Designing a minibinder against a bacterial short-chain alcohol dehydrogenase

An isoleucine in a target strand gives this site its character: its backbone pairs with a strand of the binder, while its side chain meets a binder helix. The target is a bacterial short-chain alcohol dehydrogenase, and the binder is an 80-residue miniprotein.

Target sequence: MGTYYATRAILPQLIEKNCGDIINILSTNGLNGAATSSAYSASKFGVIGLTESLAQEVRRNNIRVTVLTPSTVATELAIKTNLIAENNEQKYMQLEDIAEFIVSQLKLHPRIYVKTASFLATNPF

Starting binder: QFRLDVDPDGSPGVVFVYLRVTPEQRPYVRRDRRRFRRRLQRRLPDRNILVVVPSRNGWQAVLVNRNGETVEREQEAPPQ

Structure prediction before any mutation:
């Protein structure tokens, strides 16, 4: 579980500063390779559970822990692996849309944060 | 060993990109990560942002600091 170990490696610095944001992005396509639906679902639930446990541990340290679950994102990987038809890519989320949300999340006043957010293309049809 | 070089003055956001890829797909992940990082750097030039992705044996991290520097580090995961 590389995500968990990476989080544990940086967490002491955020605790010492008494501030910070941990944003986990769990994408089903453009950031992930193909896997069986059941294997991918089990892995996703594991990360969500660990993230919620982490959030409870560090809220007292003013650390915000967010999980983002974007659906299909139009990445080079998604196109090359045929998750997105080449002529439909502009109907899907772009990486820049996710980045812009993260910018907005980081600019929220420190007293609040987004716990979870799911993202869908408005009309991918 | 990898050390996360985070500016102690800042309020760094840490973004984890959870990505599973085959070896043949890895080159495409690098370009996608670069696009993502470039947007964040442009929009938050005064923040330290650590972008972390899984790798074959652990994780890879890129720190974009508020001075505009980008530093890549790679770390093996501890034994399970």
């Amino acid at each position: 579980m590389g995500t968990y170990y990476a989080t544990r490696a940086i967490l002491p610095q955020l605790i010492e500063k008494n501030c910070g944001d941990i944003i986990n992005i769990l994408s089903t396509n453009g950031l992930n390779g193909a896997a069986t639906s059941s294997a991918y679902s089990a892995s996703k639930f594991g990360v969500i559970g660990l993230t919620e446990s982490l959030a409870q541990e560090v809220r007292r340290n003013n650390i915000r822990v967010t999980v983002l679950t974007p659906s299909t994102v139009a990445t080079e990987l998604a196109i090359k692996t045929n998750l997105i038809a080449e002529n439909n890519e502009q109907k899907y989320m772009q990486l820049e849309d996710i980045a812009e949300f993260i910018v907005s999340q980081l600019k929220l006043h420190p007293r609040i944060y987004v716990k979870t957010a799911s993202f869908l293309a408005t009309n991918p049809f | 060993q990898f050390r996360l070089d985070v500016d102690p003055d800042g309020s760094p956001g840490v973004v984890f990109v959870y990505l599973r890829v085959t070896p043949e797909q890895r080159p495409y992940v690098r370009r996608d990560r670069r696009r993502f990082r470039r947007r964040l750097q442009r929009r938050l030039p005064d923040r330290n942002i650590l972008v972390v992705v899984p790798s074959r044996n652990g994780w890879q991290a890129v720190l974009v600091n508020r001075n505009g520097e980008t530093v890549e580090r790679e770390q093996e995961a501890p034994p399970q």

All structures and binding effects described here are computed, and none has been tested by experiment. Each candidate mutates the best binder so far, the incumbent, and is judged against it.

1. Does D to S at position 7, with F to V at position 36, help, hurt or make no difference? Result: It is predicted to be neutral, and the starting design stays. In the binder's helix, F36 rests against target I25, L95, I98, A99 and I102, whereas the smaller valine reaches only L95. Binder loop position 7 loses its backbone hydrogen bond to target K17. New hydrogen bonds from binder R35 to target Q94 and the A74 backbone may offset these losses.

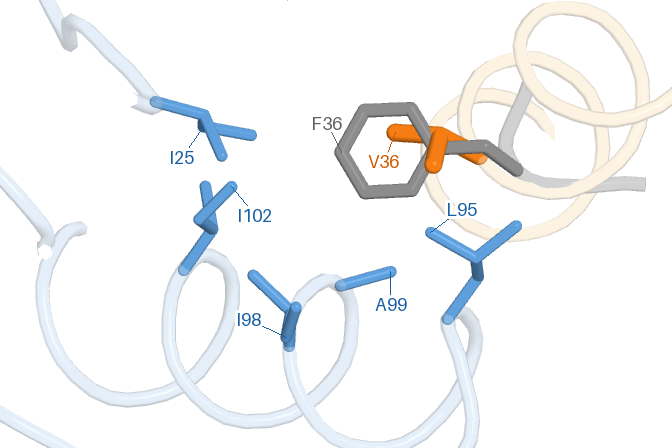
F to V at position 36, with the old side chain gray, the new one orange, and target I25, L95, I98, A99 and I102 blue. Only one of the repeated predictions is pictured each time, with dashes for its possible hydrogen bonds; the description keeps to bonds found in a majority of the models.

2. Do Y to K at position 18 and F to Y at position 36 make this a weaker binder? Result: Yes, predicted binding is far weaker, and both are dropped. Binder Y18 normally pairs its backbone with target I25, but this candidate cannot be placed reliably. A hydroxyl at position 36 may suit the hydrophobic patch poorly, though either mutation could be responsible.

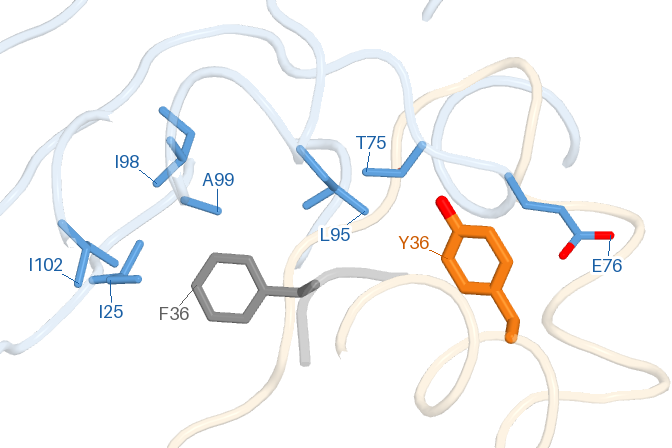
F to Y at position 36, laid onto the incumbent's pose near target I25, L95, I98, A99 and I102.

3. What does Q to E at position 25 do to complex formation? Result: It is predicted to leave it essentially unaffected, so the incumbent stays. This binder helix residue keeps target L77 and trades T81 for L31. Its new charge finds no salt-bridge partner.

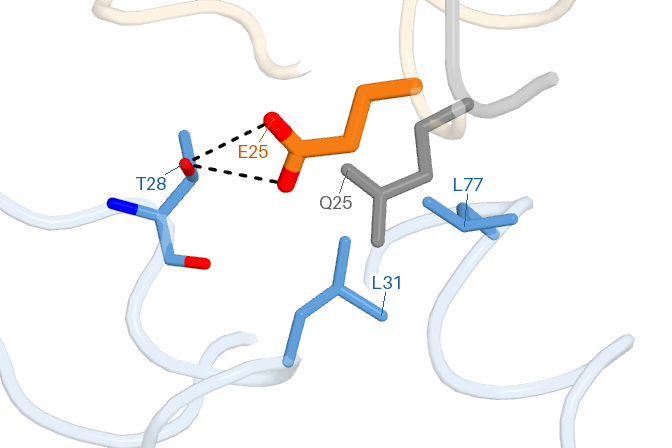
Q to E at position 25 near target T28, L31 and L77, with the old binder laid onto the new pose.

4. How does G to L at position 13, with P to F at position 54, rate: helpful, harmful or neutral? Result: It is predicted to help, and this candidate becomes the incumbent. Glycine in the binder's first strand only grazes the target, while leucine lies against target D21, I23 and L106. In the second strand, phenylalanine reaches target A6, where proline has no lasting contact. Both plausibly bury more nonpolar surface, but their contributions cannot be separated.

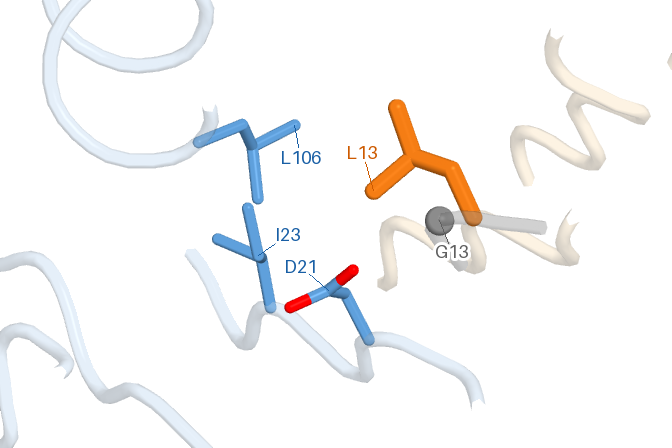
G to L at position 13, with target D21, I23 and L106.

5. Does F to S at position 36 weaken the binder? Result: Yes, modelled binding is far weaker, and serine is rejected. No dependable bound arrangement emerges. A small polar side chain probably cannot cover the hydrophobic patch around target L95 and I102, where the valine of candidate 1 at least offers a nonpolar surface.

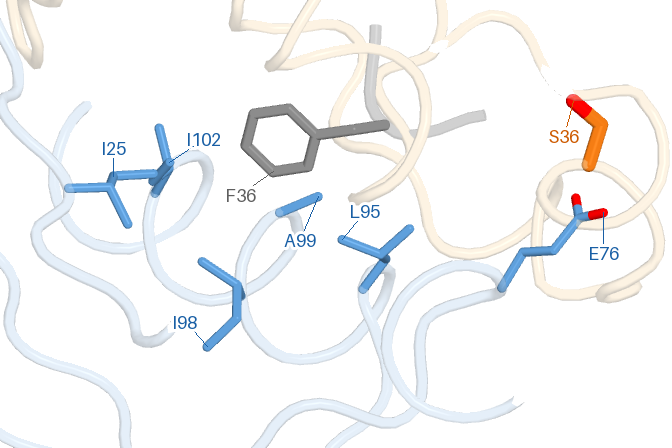
F to S at position 36, laid onto the incumbent's pose near target I25, L95, I98, A99 and I102.

6. How do P to E at position 12 and R to M at position 31 affect complex formation? Result: Little change is predicted, and neither is kept. Binder E12 preserves the backbone pairing with target D21 and adds a salt bridge to K17. Binder M31 still touches target E76 but loses arginine's salt bridge to it. Gain and loss may cancel, or both may matter little.

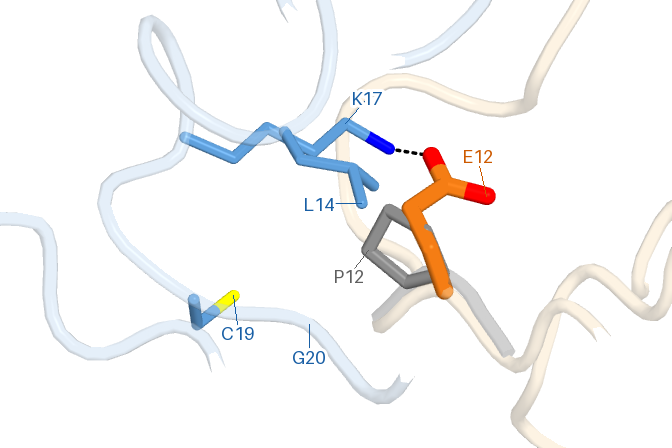
P to E at position 12, with target L14, K17, C19 and G20.

7. Is G to F at position 10 helpful, harmful or neutral? Result: It is computed to help and joins the incumbent. This binder loop position makes a backbone hydrogen bond to target K17 either way, and the ring gains no target contact. Elsewhere, binder L44 picks up target L106 while other packing is lost. The contacts do not explain the improvement.

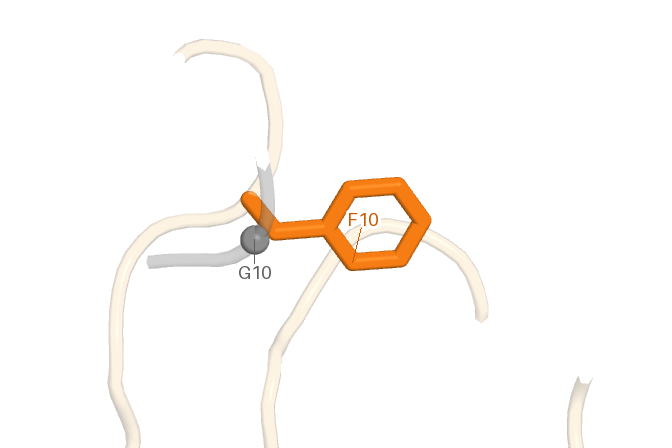
G to F at position 10, with no target residue near enough to draw.

8. Do P to I at position 12 and Q to H at position 25 make a weaker binder? Result: No, a stronger one is predicted, and both are carried forward. Binder I12 keeps its pairing with target D21 and its packing against L14 and K17, exchanging C19 for Q13. Binder H25 adds target L31 to L77 and T81. The binder's N-terminus also engages, with F2 on target A9 and R3 forming a salt bridge to target E16. Isoleucine generally suits a strand better than proline, but either mutation could supply the gain.

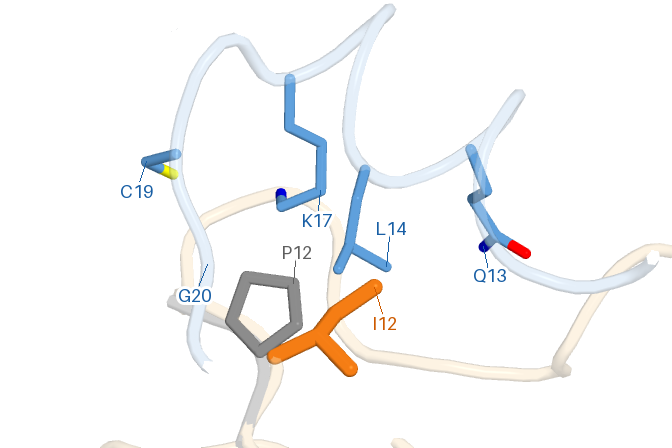
P to I at position 12, with target Q13, L14, K17, C19 and G20.

9. What is the outcome of F to L at position 16 for complex formation? Result: It is predicted to be about unchanged, and phenylalanine stays. Leucine gives up the ring's contacts with target A6, T7, I10, I22 and N24 but retains the backbone hydrogen bonds to I23 and I25. Strand pairing may be what counts here, and binder L50 may compensate by meeting target I10.

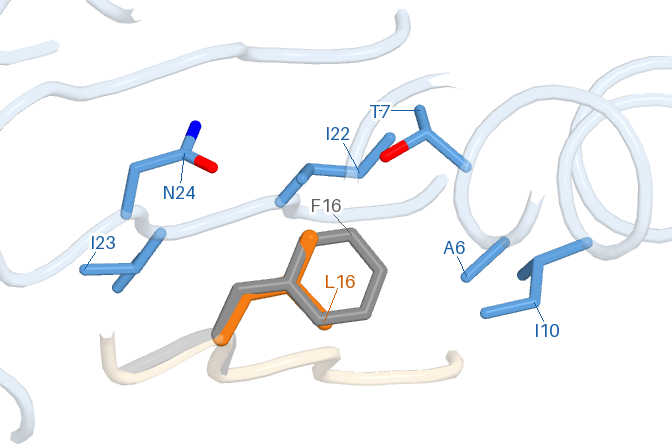
F to L at position 16, with target A6, T7, I10, I22, I23 and N24.

10. Do F to L at position 2 and L to E at position 44 help, hurt or do neither? Result: They are predicted to hurt greatly and are discarded. Binder position 2 moves from target A9 and I10 to A6, and position 44 loses target V103 while keeping L106. The pose shifts, and binder R3 loses its salt bridge to target E16. A charge against nonpolar residues is a plausible cause, though it is not tested alone.

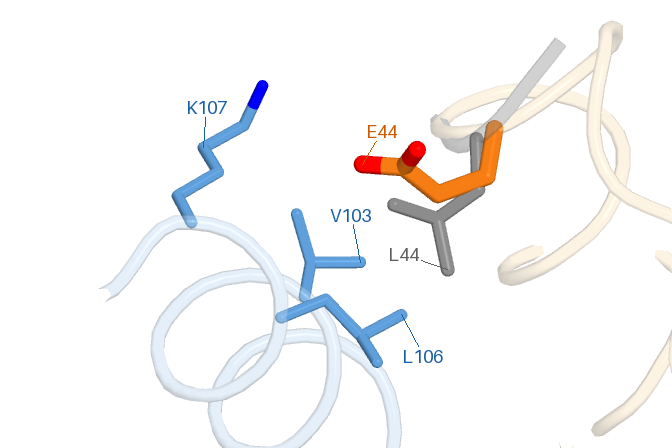
L to E at position 44, with target V103, L106 and K107.

11. Does P to Y at position 8, with F to M at position 36, weaken binding? Result: Yes, it is expected to be far weaker, so the incumbent stands. Binder position 8 keeps its backbone hydrogen bond to target K17. Methionine touches target I98 and A99 but loses I25, L95 and I102. Since the valine of candidate 1 also sheds contacts and is tolerated, lost packing is an incomplete explanation, and the loop mutation may contribute.

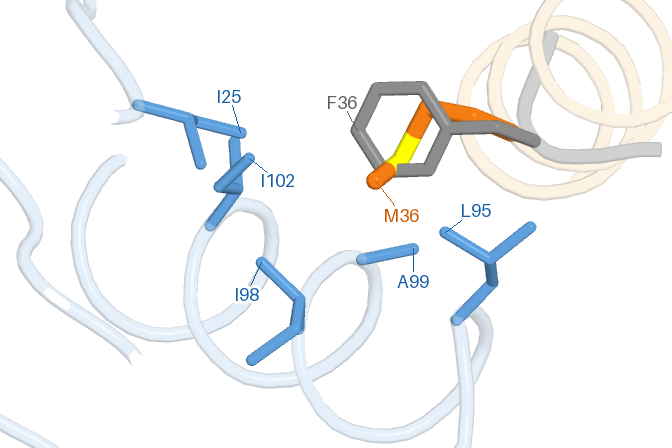
F to M at position 36, with target I25, L95, I98, A99 and I102.

12. How does S to P at position 11 bear on complex formation? Result: It is predicted to have little effect and is not adopted. Serine in this binder loop only brushes target K17, C19 and G20. Proline settles against C19, apparently too small a gain to matter.

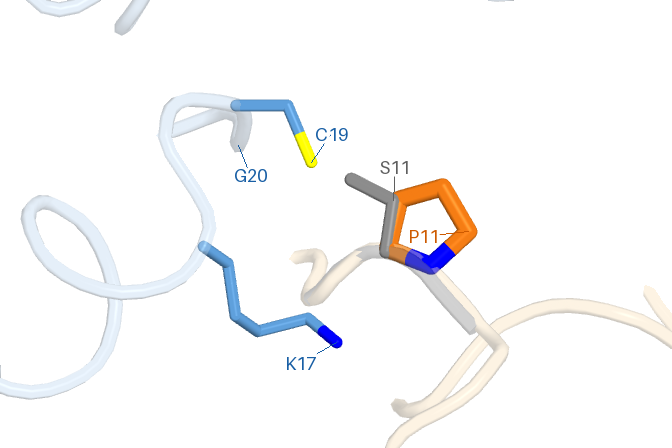
S to P at position 11, with target K17, C19 and G20.

13. How do L to Q at position 13 and F to L at position 16 rate: helpful, harmful or neutral? Result: They are predicted to be very harmful, and neither is kept. Binder position 13 abandons its packing against target I23, I102 and L106 for I10. It also forms the backbone bonds to target D21 and I23 that binder V14 makes in the incumbent, suggesting a slipped strand. Binder L16 merely touches target I25. Because that leucine alone is neutral, glutamine is the likely cause, by itself or in combination.

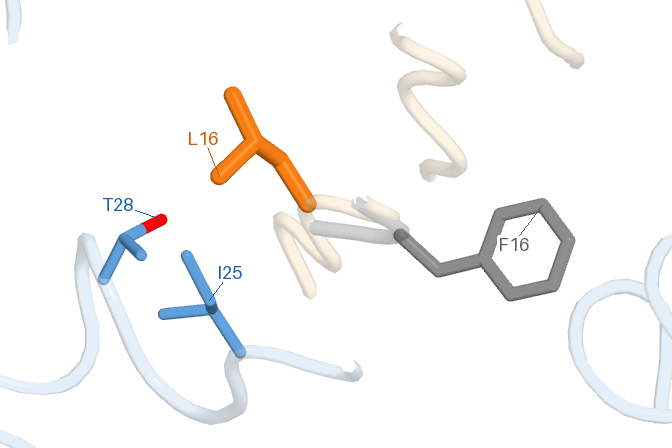
F to L at position 16 near target I25 and T28, with the old binder laid onto the new pose.

14. Does L to D at position 13 make the binder weaker? Result: Yes, far weaker by prediction, and leucine stays. Aspartate still touches target L106 and hydrogen-bonds to the D21 backbone, but it loses I23 and I102 and brings its negative charge near that of D21. Binder I12 also loses its pairing with target D21. Together with the glutamine result, this suggests position 13 needs a nonpolar side chain.

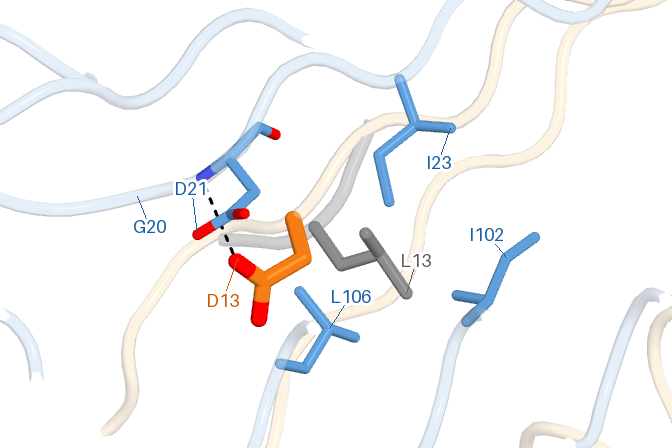
L to D at position 13, with target G20, D21, I23, I102 and L106.

15. What do L to N at position 4 and L to G at position 40 do to complex formation? Result: It is predicted to be strongly disfavoured, and both are dropped. In the incumbent, L4 makes a backbone hydrogen bond to target Q13, and L40 lies against target A99 and I102. The candidate has no trustworthy placement. Glycine would remove that packing and may loosen the helix, but its effect is not isolated.

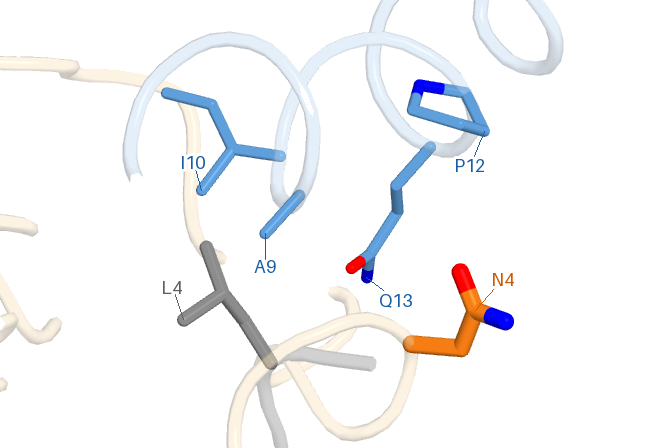
L to N at position 4, laid onto the incumbent's pose near target A9, I10, P12 and Q13.

16. Is V to M at position 21, with R to N at position 31, helpful, harmful or neutral? Result: It is modelled as neutral, and the incumbent remains. Binder loop position 21 loses its hold on target L77, while helix position 31 swaps a salt bridge with target E76 for a hydrogen bond. As in candidate 6, that salt bridge appears dispensable.

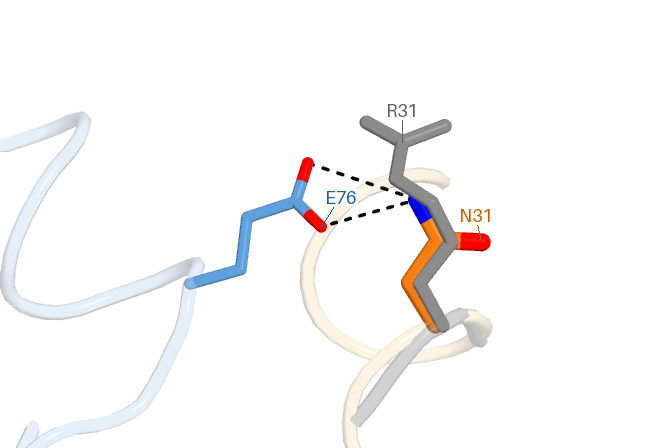
R to N at position 31, with target E76.

The best design overall is candidate 8, predicted to bind far better than the start, with a confidently modelled interface. It carries G to F at position 10, P to I at position 12, G to L at position 13, Q to H at position 25 and P to F at position 54.

Final binder: QFRLDVDPDFSILVVFVYLRVTPEHRPYVRRDRRRFRRRLQRRLPDRNILVVVFSRNGWQAVLVNRNGETVEREQEAPPQ

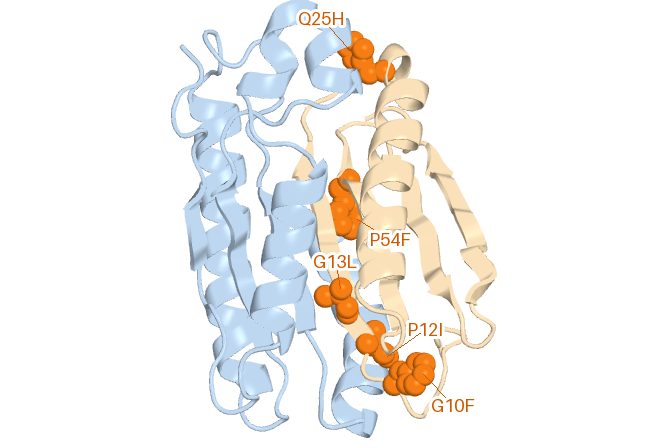
The whole final complex, with the target pale blue, the binder pale orange and the side chains that differ from the start as orange spheres.

What does this target want from a binder? The predictions favour a strand, binder positions 12 to 18, whose backbone pairs with target D21, I23 and I25, with a nonpolar side chain such as leucine at 13. Beside it, they favour hydrophobic binder residues F36, L40 and L44 along the target helix from L95 to L106, although the evidence for 40 and 44 comes from paired mutations. Binder F10 is favoured for unclear reasons, and I12, H25 and F54 each as part of a pair. Binder positions 11, 16, 21 and 31 tolerate the substitutions tried. The predictions argue against polar or charged side chains at 13 and serine at 36 and, less certainly, against tyrosine or methionine at 36, glycine at 40 and glutamate at 44.